The starting design was an antibody Fv set against a Clp R domain-containing protein from Planctomycetaceae, with loops from both chains gathered around a helix of the target. Every structure and every effect on binding described here came from computational prediction, and none was measured.

Target sequence: MPLARQVDVMFDQFTDSARQSMQVANREANHNGHQYIGNLHIFIAILDTDPAILDMPGIDLIQLRNTANEIVSTTPSSGIKQTFEHALALNKKYKTDAVDTPHLLLGMLTEPDESVRLLLDRANLDIEQLRMHLLQQLKNR

Starting design: VH: EVQLVESGGGLVQPGGSLRLSCAASGFTSDYDYTHWVRQAPGKGLEWLGEISLYRGKTDYADSVKGRFTISADTSKNTAYLQMNSLRAEDTAVYYCARMPIGSRSEGRDYWGQGTLVTVSS VL: DIQMTQSPSSLSASVGDRVTITCRASQDFFIFLAWYQQKPGKAPKLLIYSFSILSSGVPSRFSGSGSGTDFTLTISSLQPEDFATYYCQQEYFTPYTFGQGTKVEIK

Folding the sequences together gives this model.
């Protein structure tokens, strides 16, 4: 069964890095036997392709990735449509050239689904501290 | 200086087994996936499967599932293709390829030059 | 499995011509399509990934476009070194199937 097309978005508005992260997210979904791409597939993909974006005090990237892997295997993900809508809105709001990996992460933090909320809880992440860090990354890029 | 080298090809009888190796050099830890692709003489490309080098997860094409096994030894930076129950239609040049994973990837795959496997009586 | 059908199977063109190769999938899939060039006796070389992004070092005369099930590789001005066979590959759902190839002959 092919993965269902989940959003009607033109990826020509994404940077090459964001498109590459989406390709890796698709591979994460396939390796988990999932017929969808969810927020944590994207989160894991960004950790693999652009880990520097989450280089901040109090984050152990290996533990964070392991926690995300555990949640993605047991918790269905929804909300990727909202994640992309928020990422596009952030691109417009901050007048960036294209949607990049910080926009995708901020998008899923703007309207977290259950899988994202579980990740934040189990990884003991402060959502406002994380958002502020990602906003800084967005401006630096 | 980034290089993939396949080895282990040769002539084998039907029903036999062969193990191919894909040795990598010059890669950083950012590369996670290795693919195997074959090309029968005068034919197109056929994707056979892949392995996540650091997670060990594999996936296979239906044409080889159950007969071929992909594995890796990360300490040797080498992936393997174990081919069992070989048939004449498995005669092909076998390639390995890697996809880079990192924060500033150039979107490049790297390919070996291929190793020939001939399955013939 | 997602079947990938390329058109044409072969073509002949002159240096300087605009060449278009199409790839059609048997079902809808997302943007995860790659184009490869293969010259005789050599390994394939990635030209385009995510349907439209040029791989590093690929000349700008190559471009990719498409949506849904229909994707196109374009060579805006064919050069002698572009004699090769071209393959599309979907990377959306395993097995990551290739098209059957399009052979481009110069002259």
């Amino acid at each position: 069964m092919p993965l269902a097309r989940q959003v009607d978005v033109m990826f020509d508005q994404f940077t090459d890095s964001a498109r590459q992260s989406m390709q890796v997210a698709n591979r994460e979904a396939n390796h988990n036997g999932h017929q969808y791409i969810g927020n944590l597939h994207i989160f894991i993909a960004i950790l693999d392709t652009d880990p520097a974006i989450l280089d901040m005090p109090g984050i152990d990237l290996i533990q964070l990735r392991n926690t995300a892997n555990e949640i993605v295997s047991t918790t269905p993900s929804s909300g990727i449509k909202q994640t992309f809508e928020h990422a596009l809105a952030l691109n417009k709001k901050y007048k960036t050239d294209a949607v990049d990996t910080p926009h995708l992460l901020l998008g899923m933090l703007t309207e977290p689904d259950e899988s994202v909320r579980l990740l934040l809880d189990r990884a003991n992440l402060d959502i406002e501290q994380l958002r502020m860090h990602l906003l800084q990354q967005l401006k630096n890029r | 200086e980034v290089q993939l080298v396949e080895s282990g090809g040769g002539l084998v009888q039907p029903g036999g087994s062969l193990r191919l190796s894909c040795a990598a050099s010059g890669f950083t830890s950012d590369y996670d996936y290795t693919h195997w692709v074959r090309q029968a003489p005068g034919k197109g490309l056929e994707w056979l499967g892949e392995i996540s080098l650091y997670r060990g997860k594999t996936d296979y094409a239906d044409s080889v599932k159950g007969r071929f096994t992909i594995s890796a030894d990360t300490s040797k930076n080498t992936a393997y293709l174990q081919m069992n129950s070989l048939r004449a239609e498995d005669t092909a040049v076998y390639y390995c390829a890697r996809m880079p994973i990192g924060s500033r990837s150039e979107g490049r795959d790297y390919w070996g030059q291929g190793t020939l496997v001939t399955v013939s009586s | 499995d997602i079947q990938m059908t390329q058109s044409p199977s072969s073509l002949s063109a002159s240096v300087g011509d605009r060449v278009t190769i199409t790839c059609r999938a048997s079902q809808d899939f997302f943007i995860f399509l790659a184009w490869y060039q293969q010259k005789p006796g050599k390994a394939p070389k990635l030209l385009i990934y995510s349907f439209s992004i040029l791989s590093s070092g690929v000349p700008s005369r190559f471009s990719g476009s498409g949506s849904g099930t229909d994707f196109t590789l374009t060579i805006s001005s064919l050069q002698p070194e572009d004699f090769a066979t071209y393959y599309c590959q979907q990377e959306y759902f395993t097995p990551y199937t290739f098209g059957q190839g399009t052979k481009v002959e110069i002259k």

Numbering is sequential along each chain. H: and L: mark the binder's heavy and light chains, and unprefixed residues belong to the target.

At the centre, R27 formed salt bridges with H:E50 and L:E91 and lay against H:Y33 and L:Y96. Nearby, H:R55 paired with E28, L:F32 covered M22, Q23 and N26, and both L:Y92 and L:Y96 hydrogen-bonded to N30. Further out, L:I31 rested on F11, and CDR-H3 reached Q20, D48 and T49. This design was the first parent, meaning the best design so far, from which each variant was made.

For the H:R55F and L:F32L variant, predicted binding was far weaker than the parent's. No reliable pose emerged, so only the old contacts could be read. Phenylalanine could not replace the arginine's salt bridge to E28, and leucine offered less surface than the ring covering M22, Q23 and N26. Either loss may have been responsible.

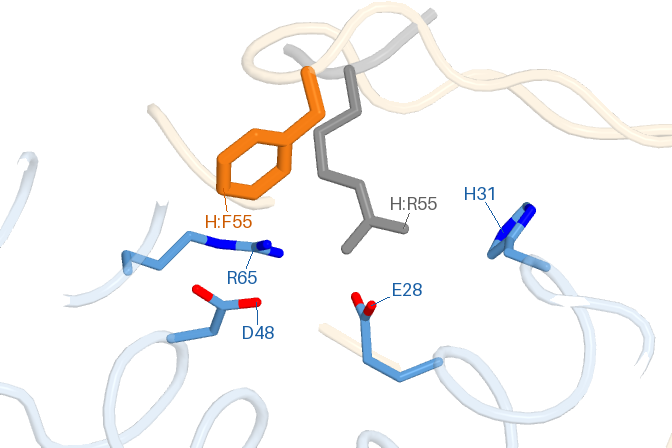
H:R55F beside E28, H31, D48 and R65, with the old side chain in gray, the new one in orange and target residues in blue. The close-ups each come from a single predicted structure, whose polar contacts are dashed; only those that persist from model to model count as bonds in the text.

Bottom line on H:Y33D with L:Y92D: poorer predicted binding, with no settled placement. H:Y33 had lain against R27 and H31, while L:Y92 had touched P2 and N26 and hydrogen-bonded to the target backbone at L3. Aspartate near R27 might seem attractive, but these short, charged side chains probably gave up packing and were costly to strip of water.

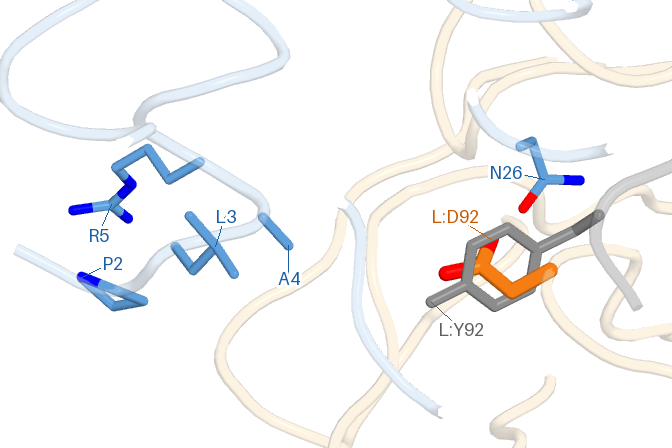
L:Y92D with target residues P2, L3, A4, R5 and N26.

The binder bearing H:S52N and H:R104P underperformed the parent in the prediction and could not be placed with confidence. H:S52 had only grazed H31, and H:R104 had no consistent partner, so the contacts did not explain the result. Proline may have restricted the shape of CDR-H3.

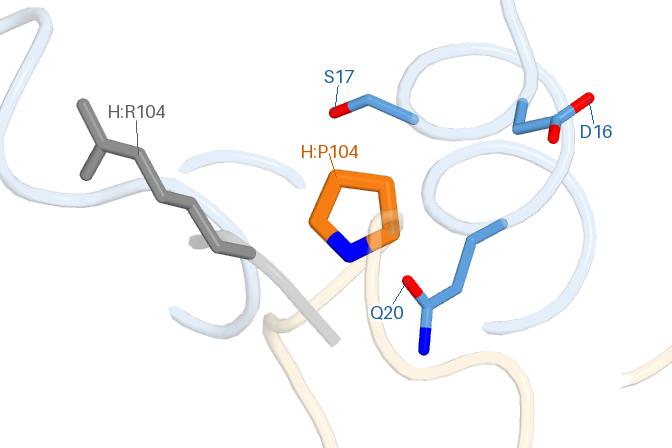
H:R104P laid onto the parent's pose, near D16, S17 and Q20.

For the L:Y92L and L:Y96E variant, binding was expected to be weaker than the parent's. The pose was uncertain. In the parent, these tyrosines had lain against N26 and R27 and hydrogen-bonded to the target's L3 backbone and N30. Leucine had no polar group to offer, and a possible charge pair between glutamate and R27 apparently did not compensate.

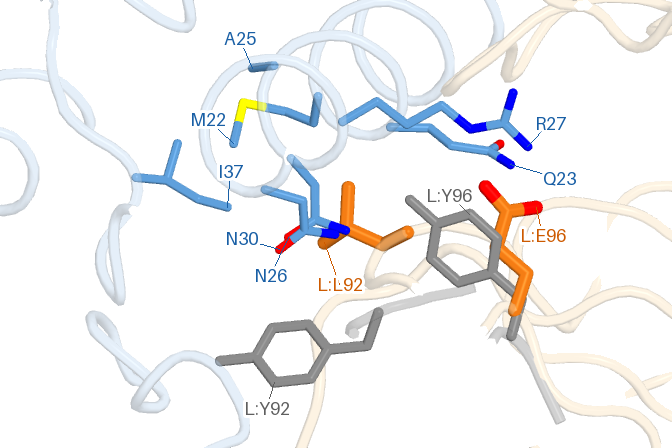
L:Y92L and L:Y96E laid onto the parent's pose, near Q23, N26, R27 and N30.

Bottom line on L:F93Y: predicted binding was essentially unaffected. The phenylalanine had brushed N30, and the tyrosine brushed N30 and Q35. The added hydroxyl seemed to find no firm partner at this edge of the interface, and the mutation was not kept.

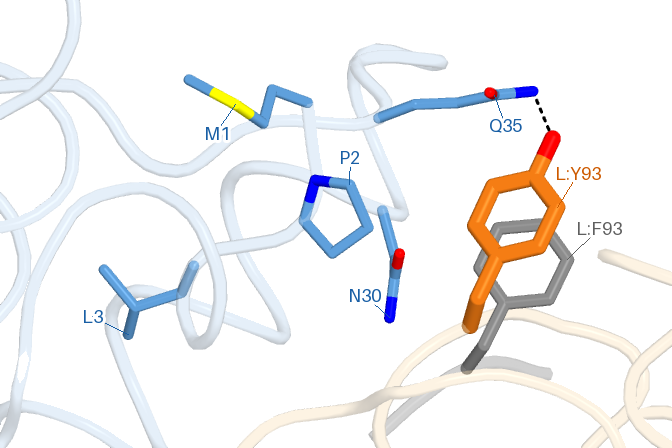
L:F93Y with P2, N30 and Q35.

The binder bearing L:I31P and L:Y96V was predicted to underperform the parent. It gave no dependable pose. Proline replaced the residue resting on F11 and may have bent CDR-L1, while valine could not hydrogen-bond to N30 as the tyrosine had and was probably too short to cover R27.

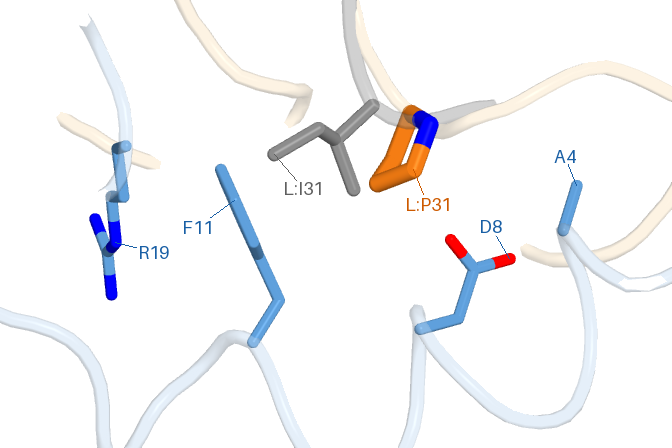
L:I31P with A4, D8, F11 and R19.

For the L:I31L variant, computed binding was stronger than the parent's. The local contacts did not explain this, since isoleucine had rested on F11 and leucine held no lasting contact. The gains appeared on the other chain, where H:Y31 met D48, H:Y33 hydrogen-bonded to E28 and H:E50 settled against H31. The differently branched side chain may have let the Fv seat itself better. This variant became the parent.

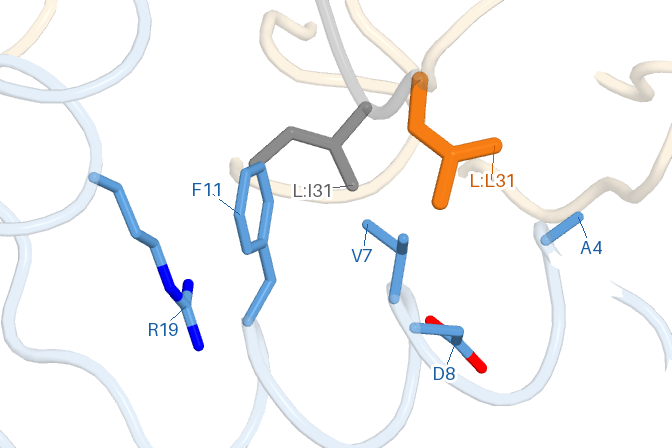
L:I31L with V7, D8, F11 and R19.

Bottom line on H:S29I with L:S52N: improved predicted binding. Neither serine had a stable contact in the parent. Afterwards H:I29 still had none, and L:N52 only skimmed M10. Elsewhere, L:F30 came against target L3, and the backbone of L:T94 hydrogen-bonded to N30. The benefit looked indirect and could not be assigned to either mutation. Both were carried forward.

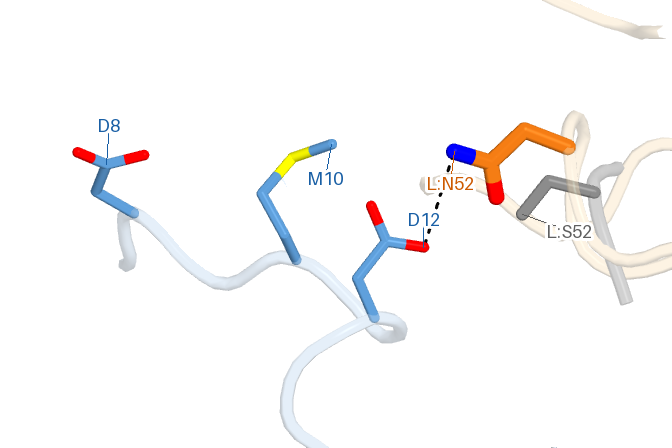
L:S52N with D8, M10 and D12.

The binder bearing L:S50N and L:Y96S fell far below the parent in predicted binding, and its placement was unresolved. L:S50 had only light contact with F11 and Q23, whereas L:Y96 had lain across R27 and N30 and hydrogen-bonded to the latter. Losing the ring was the likelier cause, although asparagine may also have crowded its neighbours.

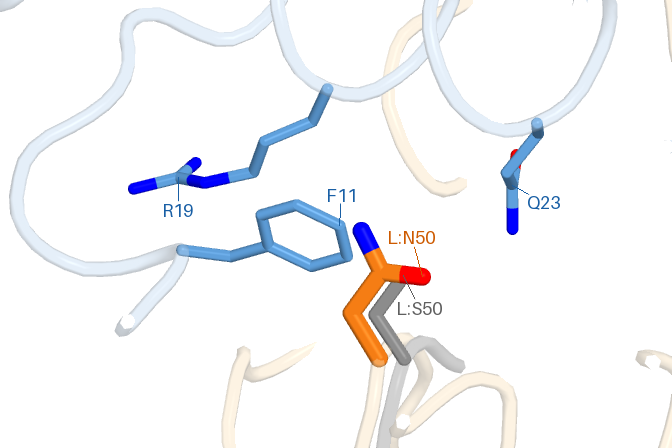
L:S50N with F11, R19 and Q23.

For the L:Y92K and L:Y96L variant, binding was expected to be much weaker than the parent's. L:K92 kept the main-chain hydrogen bonds to N26 and N30 and added a side-chain bond to N26, but lost the bond to the target's L3 backbone. L:L96 let go of N30 and scarcely reached R27. Despite some new contacts elsewhere, H:E50 lost its bond to H31, H:S105 its bond to Q20, and H:I101 its packing against D48, suggesting that the disturbance spread across the interface.

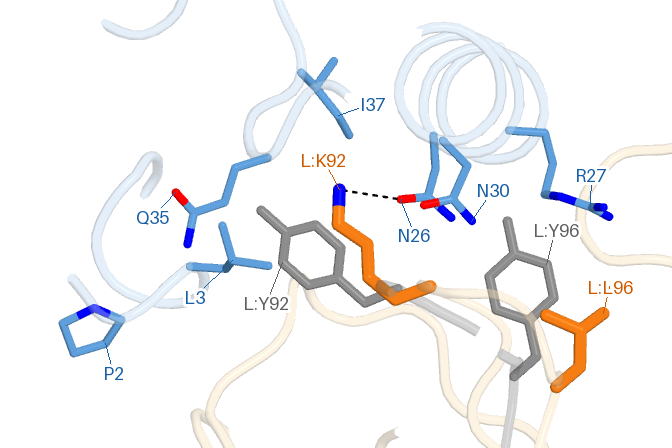
L:Y92K and L:Y96L with target residues L3, N26, R27 and N30.

Bottom line on L:L31F: poorer modelled binding. Leucine had just reached V9, whereas phenylalanine pressed against F11 and R19, and L:S50 and L:N52 gained hydrogen bonds to R19. However, L:F32 came off F11, L:Y92 lost its bond to the target's L3 backbone, and H:S105 lost its bond to Q20. The larger ring seemed to gain local contact at the expense of the wider fit.

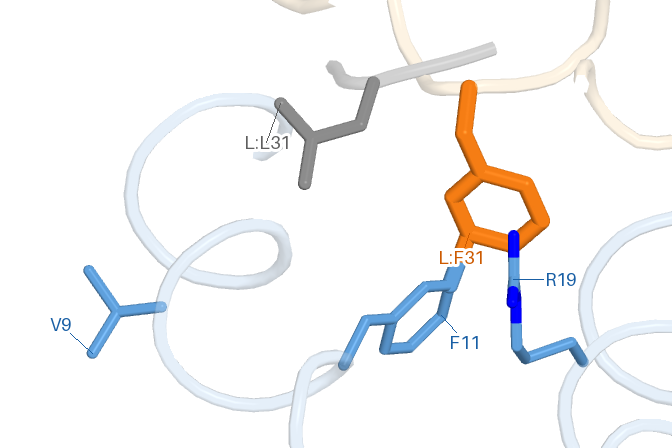
L:L31F with V9, F11 and R19.

The binder bearing L:D28K and L:Y96L underperformed the parent by a wide margin in the prediction, with no trustworthy pose. L:D28 had formed a salt bridge with R5, which lysine would be expected to repel. Leucine again removed the tyrosine that engaged R27 and N30. Both mutations were plausible causes.

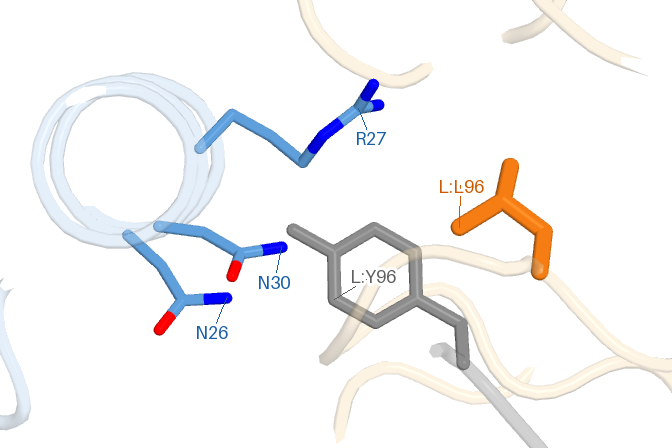
L:Y96L with N26, R27 and N30.

For the H:I101N and H:S103Y variant, predicted binding was stronger than the parent's. H:I101 had rested on D48 and T49, and H:S103 had hardly touched T49. Now the pose shifted, and both positions engaged the central helix. H:N101 hydrogen-bonded to R27 through its side chain and backbone. H:Y103 lay over V24 and R27, with its hydroxyl bonded to E28 and its backbone to Q20. Tyrosine seemed well matched to a nonpolar patch bordered by an acid.

In the new pose, H:R55 engaged H31 and the H:E106 backbone bonded to Q20, while H:E50 lost its bond to H31, H:K57 left H31 and H:Y54 left R65. Both mutations passed into the new parent.

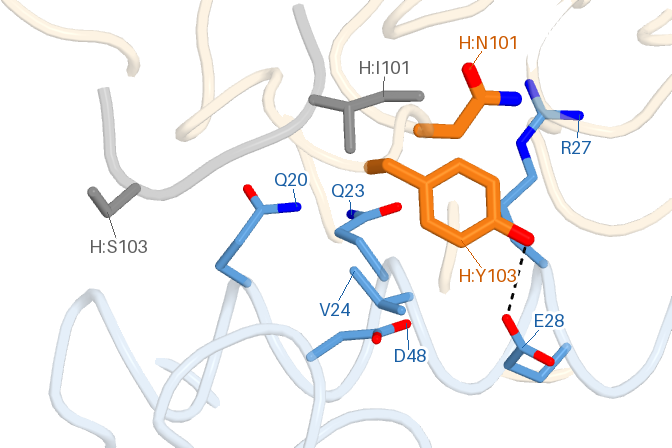
H:I101N and H:S103Y, with the old binder laid onto the new pose, near Q20, V24, R27, E28 and D48.

Bottom line on H:R104N: poorer predicted binding. Arginine and asparagine each made only glancing contact with Q20, but the neighbouring H:Y103 lost its packing against R27 and its bond to E28, and L:F93 came away from Q35. The arginine may have helped hold the loop in a shape that presented the tyrosine.

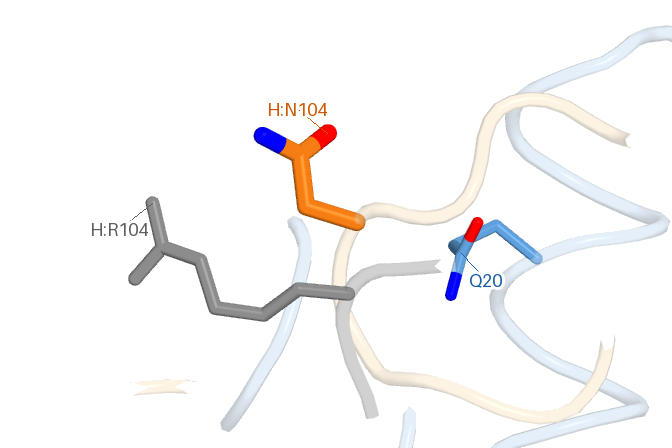
H:R104N beside Q20.

The binder bearing H:E106D and L:F30L was computed to underperform the parent. L:F30 had by now settled into a hydrophobic patch formed by F11, M22, I37 and F84, where leucine kept no lasting contact. H:D106 lost the backbone bond to Q20. L:S50 also lost its bond to Q23, although the L:E91 backbone gained one to N26. Each mutation gave up something, so their effects could not be separated.

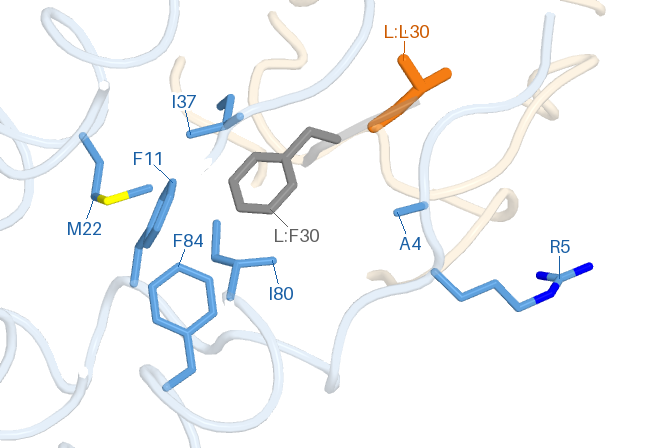
L:F30L with F11, M22, I37 and F84.

For the H:K57R and L:F30L variant, binding was expected to be weaker than the parent's. Arginine reached H31 where lysine had no regular partner, and H:Y54 gained a hydrogen bond to D48, but leucine again failed to engage the hydrophobic patch. The repeated loss pointed to a need for the larger aromatic side chain, though L:F30L was never tried alone.

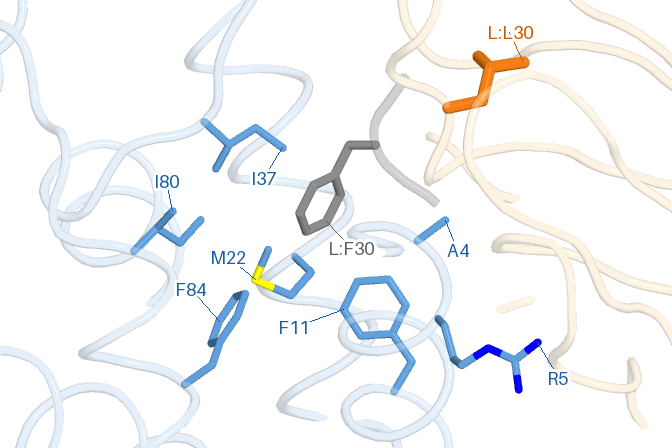
L:F30L with F11, M22, I37, I80 and F84.

Bottom line on H:Y103G: much poorer predicted binding. Glycine kept the backbone bond to Q20 but had nothing to lay over V24 and R27 or to offer E28. Hydrogen bonds from H:R55 to H31, H:E106 to Q20 and L:S50 to Q23 also disappeared, and new contacts by H:K57 and L:E91 did not make up for them. This single mutation showed how much the parent relied on the tyrosine, although glycine's flexibility may have added to the cost.

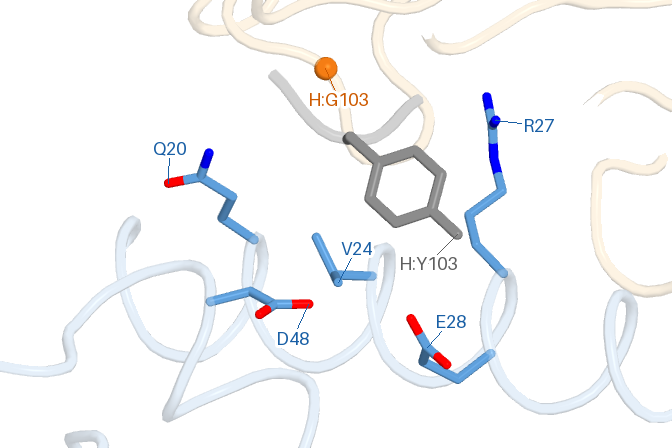
H:Y103G with Q20, V24, R27 and E28.

The best design overall carried H:S29I, H:I101N, H:S103Y, L:I31L and L:S52N. Its predicted binding was far better than the starting design's, and its interface was modelled with moderate confidence.

Final design: VH: EVQLVESGGGLVQPGGSLRLSCAASGFTIDYDYTHWVRQAPGKGLEWLGEISLYRGKTDYADSVKGRFTISADTSKNTAYLQMNSLRAEDTAVYYCARMPNGYRSEGRDYWGQGTLVTVSS VL: DIQMTQSPSSLSASVGDRVTITCRASQDFFLFLAWYQQKPGKAPKLLIYSFNILSSGVPSRFSGSGSGTDFTLTISSLQPEDFATYYCQQEYFTPYTFGQGTKVEIK

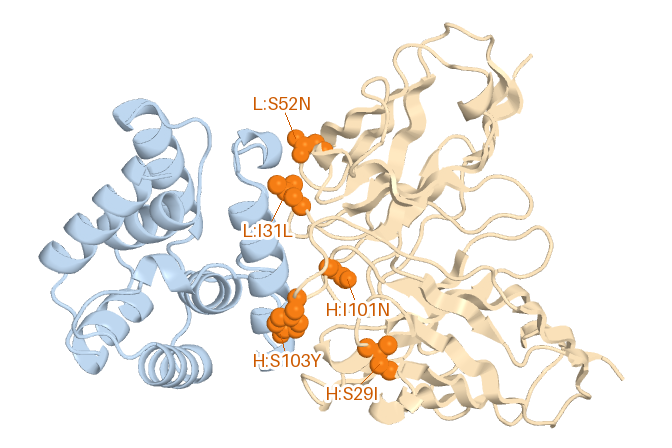
The whole final complex, with the target in pale blue, the binder in pale orange and the side chains that differ from the start as orange spheres.

Taken together, the predictions favored a binder that surrounded the target helix from Q20 to H31 with aromatic and hydrogen-bonding side chains. R27 was central, met by an acid at H:E50, an amide at H:N101 and tyrosines at H:Y33, H:Y103 and L:Y96. The neighbouring E28 took a positive charge from H:R55 and a hydroxyl from H:Y103, the side chain with the clearest individual support. CDR-H3 backbone held Q20, and L:Y92 held N26, N30 and the backbone of Q35 and Y36. The hydrophobic surface around F11, M22, I37 and F84 suited the rings of L:F30 and L:F32, with leucine between them preferred over isoleucine or phenylalanine.

The predictions disfavored shrinking the interface aromatics, above all H:Y103, and every variant that replaced L:Y92 or L:Y96 fared worse. Variants that removed the charged partners of E28 or R5, or put proline into a loop, also lost ground, although these mutations, like those at L:Y92 and L:Y96, always came paired with another. Even the lightly engaged H:R104 was better left alone, and extra local contact was not favored when it displaced interactions elsewhere.